How does a small protein grip a surface that is both oily and positively charged? That is the problem posed by UPF0102 protein HKBW3S34_00748, from Candidatus Hakubella thermalkaliphila, where tryptophans and isoleucines sit among lysines and arginines. Covering the nonpolar groups is favorable, but pulling water away from their charged neighbors has a cost.

The target sequence is: MDMALSKGARGELLARQFLAQNGYTIIHTNYRCKIGEIDIIALRGETLSFVEVRSRYSSTVCHPLESVDWIKQWKIKRIAELFLSRNGKYGHLKVRFDIVTILQEGQRRTLQHIPDAFR

The starting design is a helical minibinder of 71 residues: DLKELLDRLDEDGLKVIFDLIEKFKSQSKEDRKKFIKKALKILEKNRKKFKNLSDKEFEEFKKKFEKFLSQ

This is the structural model for those sequences.
């Protein structure tokens, strides 16, 4: 079943499951607008988290963990603003931008949730 | 600066910009200079999607965007 999903879809599924297990309510997956998408929008307590999911596979040539570049961060922030403008019921919440990294090393997966990864 | 001008764009204008940035990133290093000229022409053809910018501000935006891509 999971082997039929793309790498991105598998990573998003794992991230969604992790967040739900850690008390987050998943508001949206793959929230899209004209300028791009946010992988996961999740709520816990008074915090609304906009989550970028990164999947990496360990191999002979492996890029290390890299922060979301300035342009992508700016894009994610702008999409979040559009979401909030269209969904006023979340306007009182604290906004946070998170990264979830999933590293596949052979049969082993390592998931890391980095809350407040950029502002 | 360019960031301030980007903050003023609506979704239509931002789509044009992000599509151009994506295409620029996909170019080889040798082709990027040629693409910058093409990108400025695409901006001009899409002038109506930058309604929040005056004509003066749009010309300023084009210059800043060209400089940004040329880095």
């Amino acid at each position: 079943m999971d082997m039929a999903l793309s790498k991105g879809a598998r990573g998003e599924l794992l991230a969604r499951q992790f967040l739900a297990q850690n008390g987050y309510t998943i508001i949206h997956t793959n929230y899209r607008c004209k300028i791009g998408e946010i992988d996961i929008i999740a709520l816990r307590g008074e915090t609304l988290s906009f989550v970028e999911v990164r999947s990496r596979y360990s191999s002979t040539v492996c890029h290390p963990l890299e922060s979301v570049d300035w342009i992508k961060q700016w894009k994610i922030k702008r999409i979040a603003e559009l979401f909030l403008s269209r969904n006023g019921k979340y306007g009182h919440l604290k906004v946070r931008f998170d990264i979830v990294t999933i590293l596949q090393e052979g049969q082993r997966r390592t998931l890391q949730h980095i809350p407040d990864a950029f502002r | 600066d360019l960031k301030e001008l980007l903050d003023r764009l609506d979704e239509d204008g931002l789509k044009v910009i992000f599509d151009l940035i994506e295409k620029f990133k996909s170019q080889s290093k040798e082709d990027r200079k040629k693409f910058i000229k093409k990108a400025l022409k695409i901006l001009e053809k899409n002038r109506k999607k930058f309604k929040n910018l005056s004509d003066k501000e749009f010309e300023e935006f084009k210059k800043k965007f060209e400089k940004f891509l040329s880095q």

All structures and outcomes here are computed, not measured, and may be mistaken. A script picks the mutations, and each trial is built on and compared with the best design so far, called the reference. The first reference is the starting design, which cannot be placed on the target with confidence.

## Trial 1: K15A

What happens when K15A trims a lysine on binder helix 2, whose contacts are still unknown? The design ranks higher and becomes the reference. It now has a defined position, with A15 against target K34. Removing a long, positive side chain beside a target lysine plausibly eases docking in this sequence.

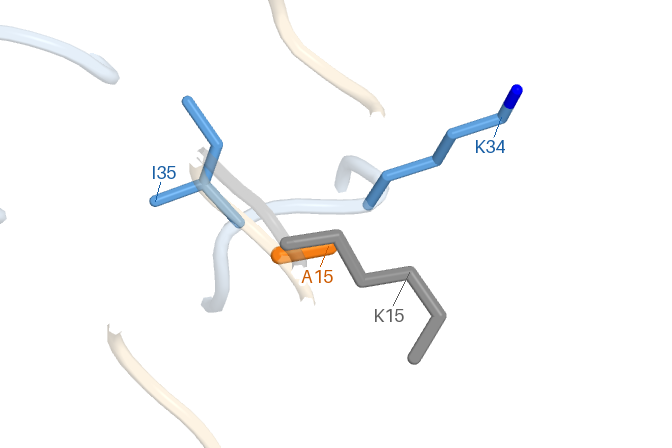
K15A beside target K34 and I35, with the old side chain in gray, the new one in orange and target residues in blue. Here and below, any dashes link polar atoms that lie close in one sampled model; a bond that most other predictions lack is treated as absent in the text.

## Trial 2: L14E

Binder L14, on helix 2, rests against target I35, W74 and R78, so what does L14E do? The ranking hardly moves, and the mutation is not kept. E14 still touches I35 and R78 and adds a salt bridge to the arginine, but loses W74. The gain and loss may roughly cancel here.

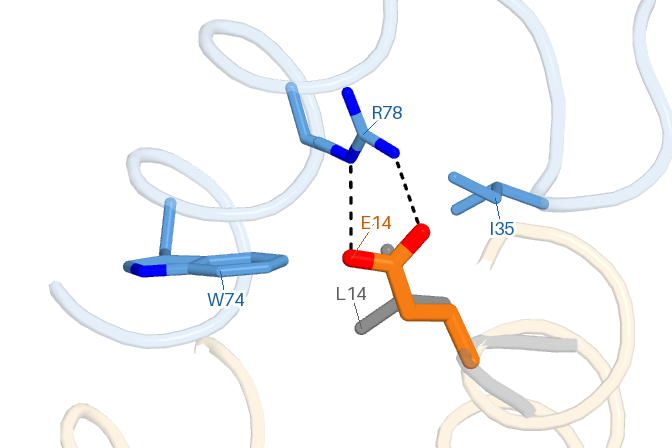
L14E with target I35, W74 and R78.

## Trial 3: D7K/L14E/K25S

On binder helix 1, D7 pairs with target R78. On helix 2, L14 touches target I35, W74 and R78, and K25 pairs with target D69. How does D7K/L14E/K25S fare? It is a far better predicted binder, and all three mutations enter the reference.

K7 now lies against target W74, E14 takes over the salt bridge to R78, and S25 hydrogen-bonds to target K72. Nearby, binder K3 reaches W74, L6 shifts from W74 to target W70, A15 gains I35, and E11 lets go of target K34. Handing the arginine to position 14 may free helix 1 to cover the tryptophans, though this trial cannot apportion the credit.

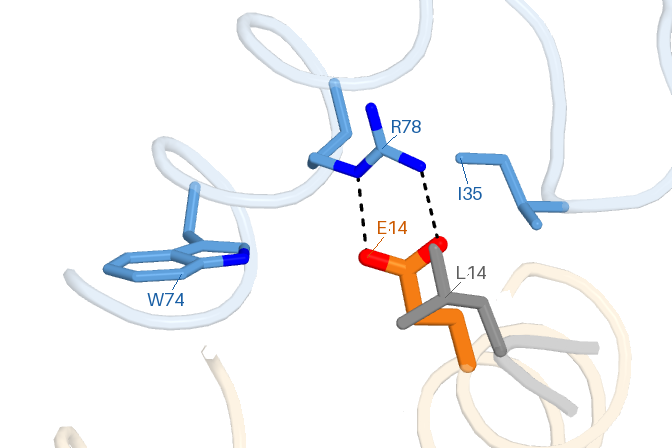
L14E, one of the three mutations, with target I35, W74 and R78.

## Trial 4: F68V

Binder F68, on helix 4, touches target S67, V68, W70 and I71. What comes of shrinking it with F68V? The design ranks far lower, so phenylalanine stays. The valine finds no lasting contact. Binder L6 gains target W74, but I21 loses target V68 and K72, and F24 also loses target V68. In this setting, removing the ring seems to disturb the packing of helix 2.

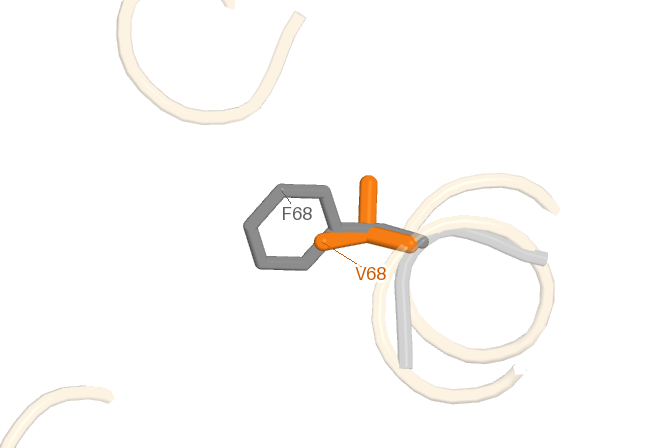
F68V, with the old binder laid onto the new pose and no target residue near enough to draw.

## Trial 5: L6E

How does L6E affect binder helix 1, where the leucine meets target W70 and I71? It is predicted to destabilize the complex greatly and is dropped. The binder no longer has a reliable placement, probably because a carboxylate is costly to bury against two nonpolar side chains.

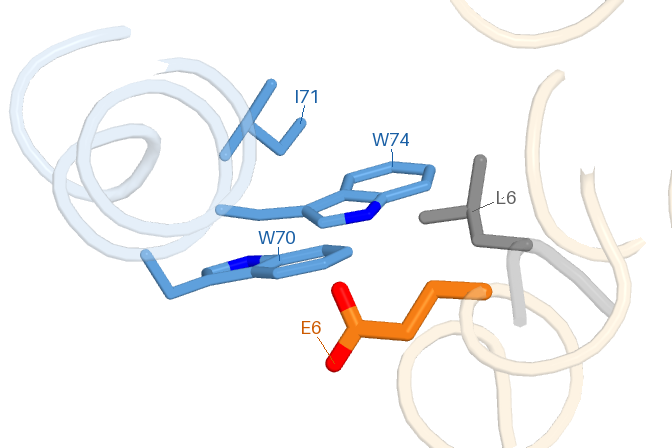
L6E with target W70, I71 and W74.

## Trial 6: A15P

Binder A15 sits against target K34 and I35. What does A15P make of that contact? The result is a far poorer predicted binder, and alanine remains. No convincing docked arrangement emerges. Proline lacks the backbone hydrogen that a helix uses for bonding, so it may distort helix 2 at the interface.

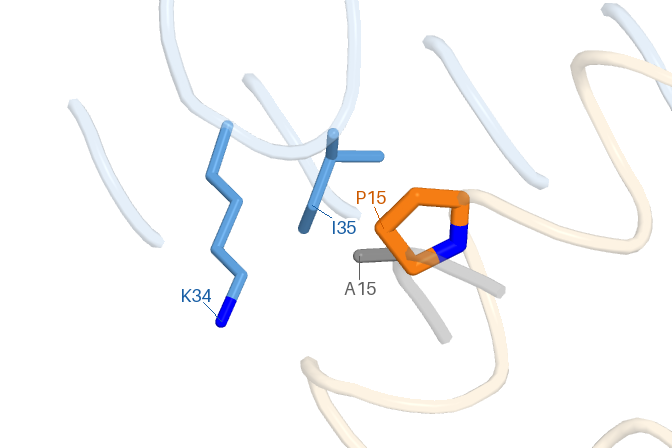
A15P with target K34 and I35.

## Trial 7: E11R

On binder helix 2, E11 touches target L82 and forms a salt bridge with target R86. What if E11R reverses its charge? The variant ranks far lower and is discarded. Its position on the target becomes uncertain, which would fit an attraction to R86 turning into repulsion.

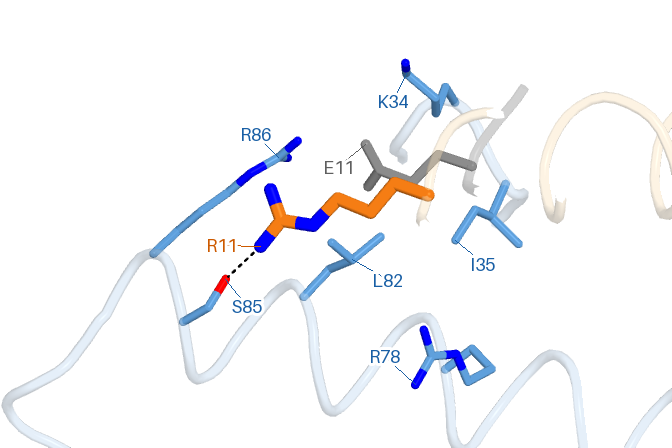
E11R among target K34, I35, R78, L82, S85 and R86.

## Trial 8: A15K

What happens if A15K puts the original lysine back in place of the alanine touching target K34 and I35? Predicted stability is about the same, and the reference keeps alanine. K15 only grazes those two residues. Binder E11 gains I35 but loses its bridge to target R86, while binder K3 and R32 lose target W74 and E66, respectively. Alanine's early advantage seems to matter less now, perhaps because the mutations from trial 3 hold the binder in place.

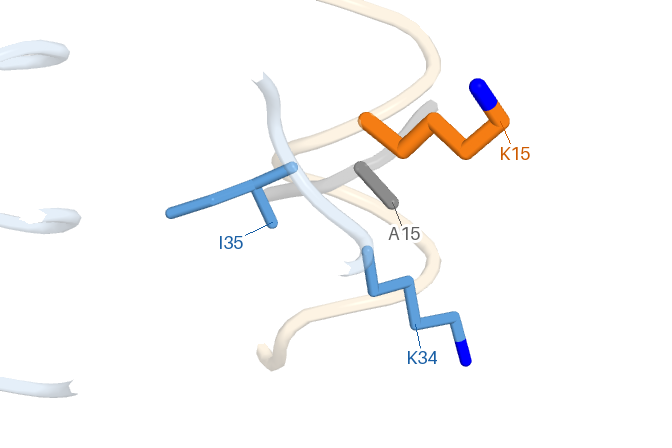
A15K with target K34 and I35.

## Trial 9: L6Y

Does an aromatic ring suit the spot where binder L6 meets target W70 and I71? L6Y is predicted to destabilize the complex severely, so leucine stays. With no trustworthy docked structure, the cause is a guess, but tyrosine may be too bulky for the space.

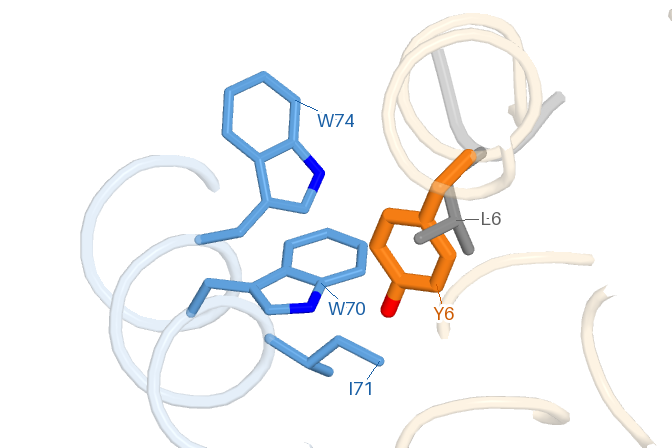
L6Y with target W70, I71 and W74.

## Trial 10: L6I

And what of L6I, which changes only the branching of the binder side chain against target W70 and I71? It ranks far lower and is set aside. I6 touches target W74 instead. Binder K7, A15 and I21 lose target W74, I35 and V68, respectively, although E11 gains target K34 and E14 gains I35. Such widespread shifts suggest that position 6 depends on shape as well as oiliness.

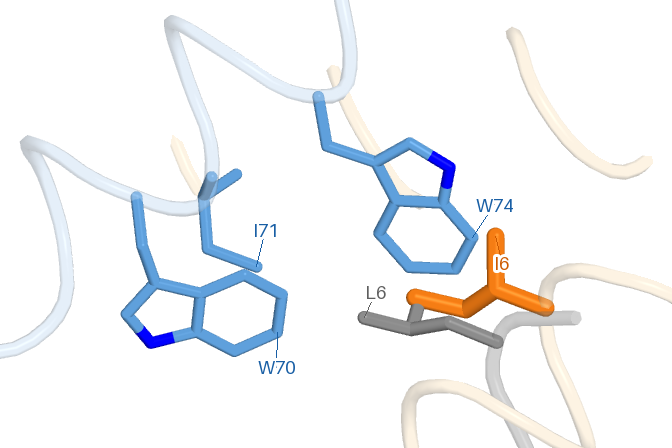
L6I with target W70, I71 and W74.

## Trial 11: E22D

Binder E22, on helix 2, has no consistent partner on the target. Does shortening it with E22D matter? The mutation is predicted to stabilize the complex and joins the reference. D22 forms a salt bridge with target K75, and binder E11 gains target I35, while binder R32 loses its bridge to target E66. The shorter, less flexible side chain probably holds its charge where K75 can use it.

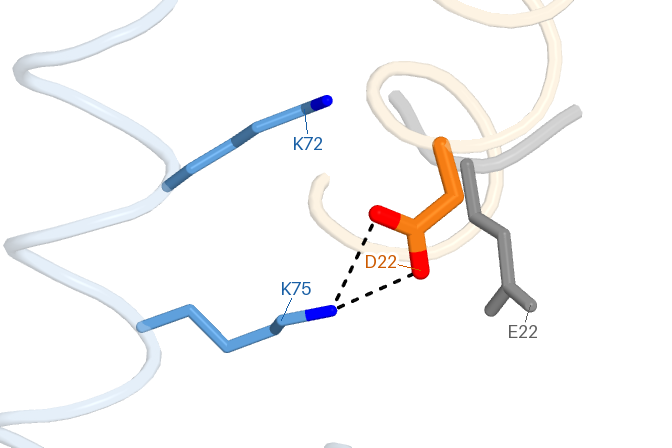
E22D with target K72 and K75.

## Trial 12: K63R

What does K63R do on binder helix 4, where the lysine makes no regular contact with the target? The design ranks about level, leaving the reference unchanged. Arginine finds no partner either, so keeping the same charge off the interface presumably alters little.

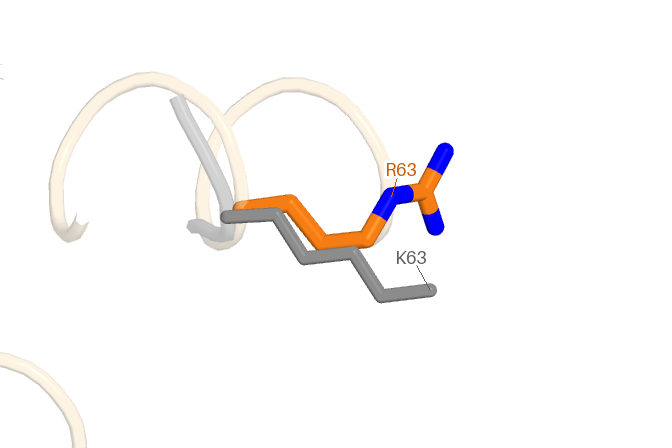
K63R, with no target residue close enough to show.

## Trial 13: D22S

Binder D22 pairs with target K75. How does the small, neutral side chain of D22S compare? It makes a far poorer predicted binder and is not adopted. S22 has no lasting contact, binder I21 and S25 both lose target K72, and E11 loses target I35. The salt bridge may have been steadying this whole stretch of helix 2.

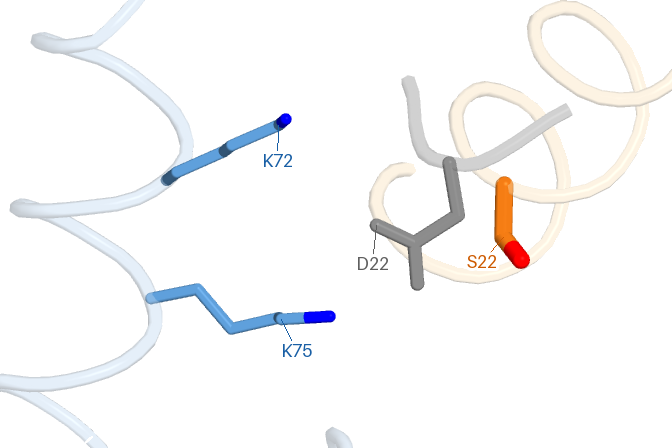
D22S with target K72 and K75.

## Trial 14: E14L

Binder E14 now touches target I35 and forms a salt bridge with target R78. What follows when E14L restores the starting leucine? The design ranks far lower, and glutamate stays. L14 touches target I35, W74 and R78 but cannot pair with a charge.

The two residues were about equal in trial 2, where the binder still had D7 available for R78. With lysine at position 7, E14 is probably needed to fill that role.

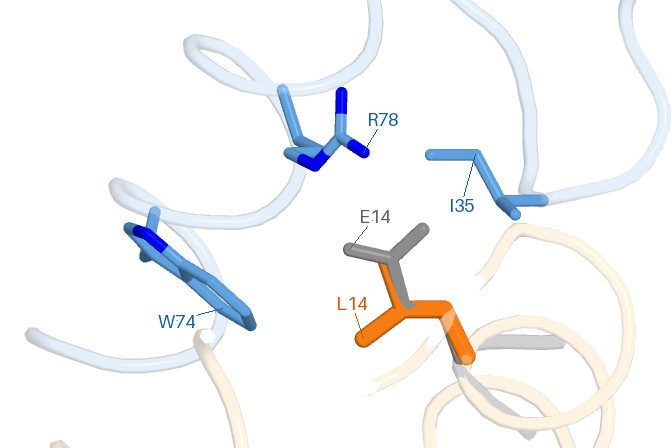
E14L with target I35, W74 and R78.

## Trial 15: Q27K

Binder Q27 lies in a loop and has no persistent target contact. Does adding a charge with Q27K have an effect? Predicted binding is essentially unchanged, and the reference stands. K27 does not engage the target either, and likely stays surrounded by water.

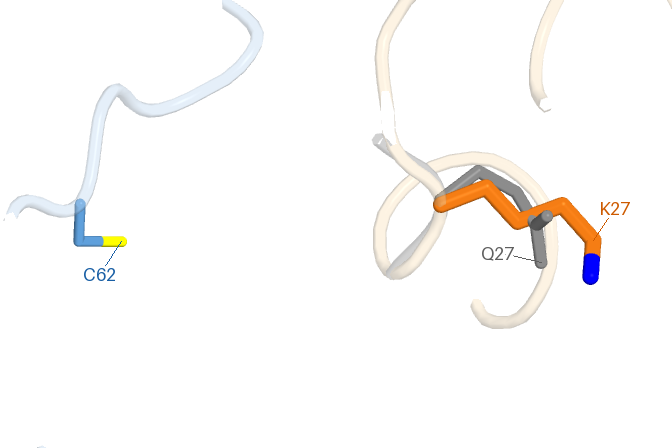
Q27K with target C62.

## Trial 16: E11M/F18M/R32K

Binder E11 touches target I35 and L82 and pairs with R86. F18, also on helix 2, nestles among target I35, I71, W74 and K75. On helix 3, R32 touches target L65 and hydrogen-bonds to the backbone of target H63. What does E11M/F18M/R32K do?

Together the mutations are predicted to destabilize the complex greatly, and none is kept. The binder cannot be positioned reliably. Losing the salt bridge or the central aromatic ring could explain this, but no single mutation can be blamed.

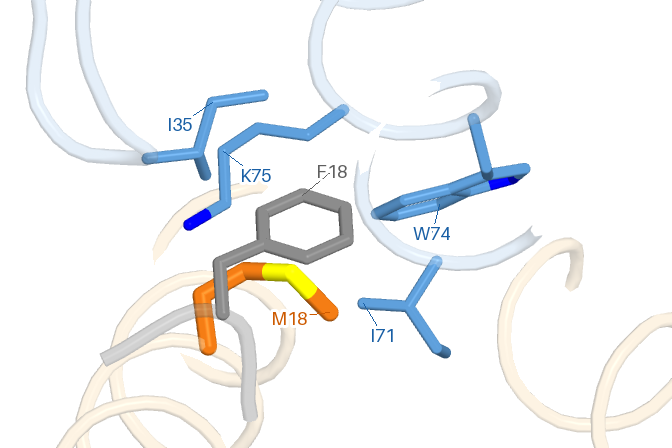
F18M, one of the three mutations, with target I35, I71, W74 and K75.

## Trial 17: D22Q

How does D22Q fare, putting an amide in place of the binder acid that pairs with target K75? It ranks far lower, so aspartate remains. Q22 has no stable partner, binder L6 trades target I71 for W74, and E11 and I21 lose target I35 and K72, respectively. Taken with serine and glutamate, this suggests that the position favors both a negative charge and a short reach.

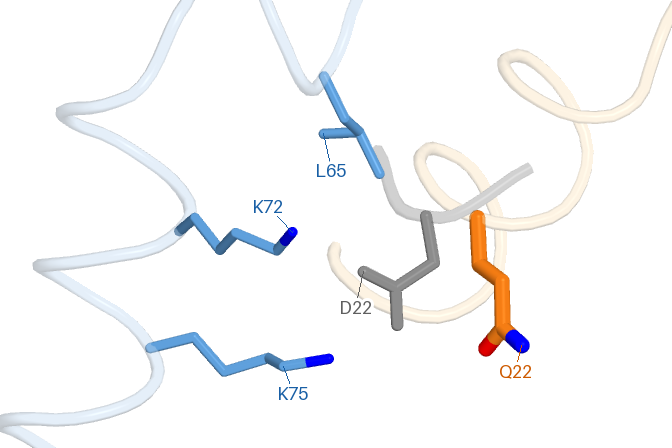
D22Q with target L65, K72 and K75.

## Trial 18: L2I

Binder L2, on helix 1, leans on target W70. What does L2I change? The variant is a poorer predicted binder and is passed over. I2 still touches W70, so the contacts do not explain the drop.

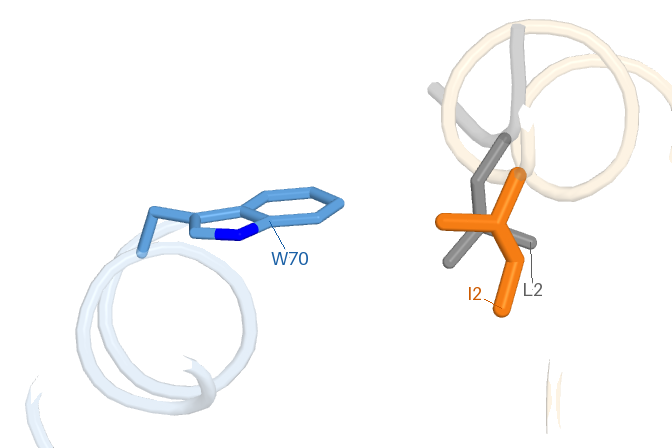
L2I with target W70.

## Trial 19: F68V

Binder F68 still touches target S67, V68, W70 and I71. What does F68V do in the present reference? This time it ranks higher and is kept. The valine sits against target S67 and makes a backbone hydrogen bond to it, while binder L6 gains target W74.

Only E22D separates this background from that of trial 4. Its bridge to target K75 may secure helix 2 well enough for helix 4 to settle without the large ring.

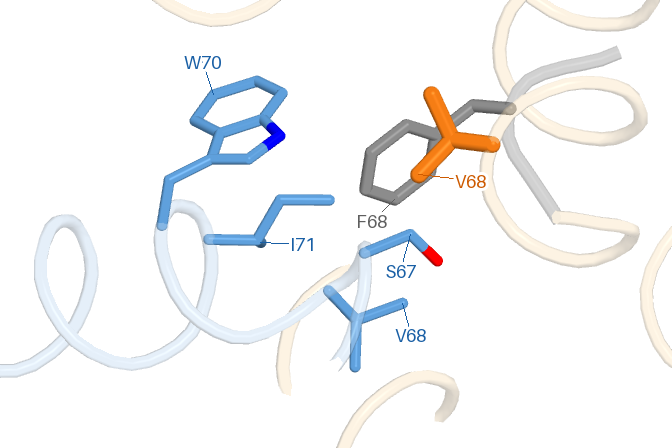
F68V with target S67, V68, W70 and I71.

## The resulting design

The best design overall comes from trial 19. It carries D7K/L14E/K15A/E22D/K25S/F68V, ranks far higher than the start and has a confidently predicted interface.

Its sequence is: DLKELLKRLDEDGEAVIFDLIDKFSSQSKEDRKKFIKKALKILEKNRKKFKNLSDKEFEEFKKKFEKVLSQ

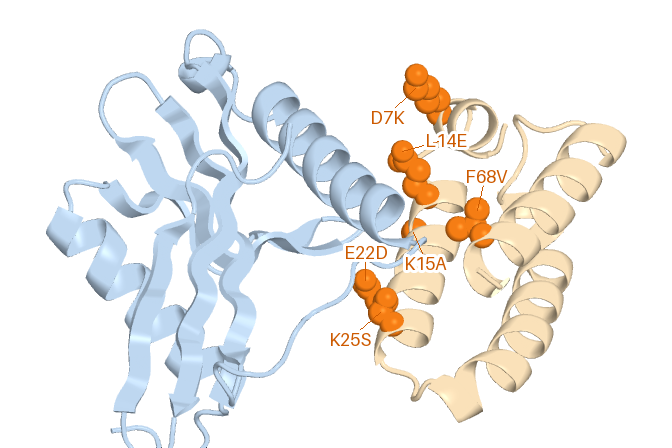
The final complex, with the target in pale blue, the binder in pale orange and side chains that differ from the start as orange spheres.

## What this target wants

The predictions favor a binder whose helix 2 offers acids to the target's positive charges: E11 to R86, E14 to R78 and the short D22 to K75. Binder D12 also pairs with target K34, though it is never varied. Among these charges, binder F18, I21 and F24 cover the nonpolar surface formed by target I35, V68, I71 and W74, and S25 hydrogen-bonds to target K72. None of those four is tested alone.

On helix 1, binder L2, K3, L6 and K7 cover target W70 and W74. Leucine is preferred at position 2, and strongly so at position 6, where glutamate, tyrosine and isoleucine all rank far lower.

The predictions argue against arginine at binder position 11, proline at 15, neutral side chains at 22, and leaving target R78 without an acid. Positions 27 and 63 are indifferent to the mutations tried. Other preferences depend on context: alanine at 15 beats lysine only in the starting sequence, and valine at 68 is favored only once D22 is in place.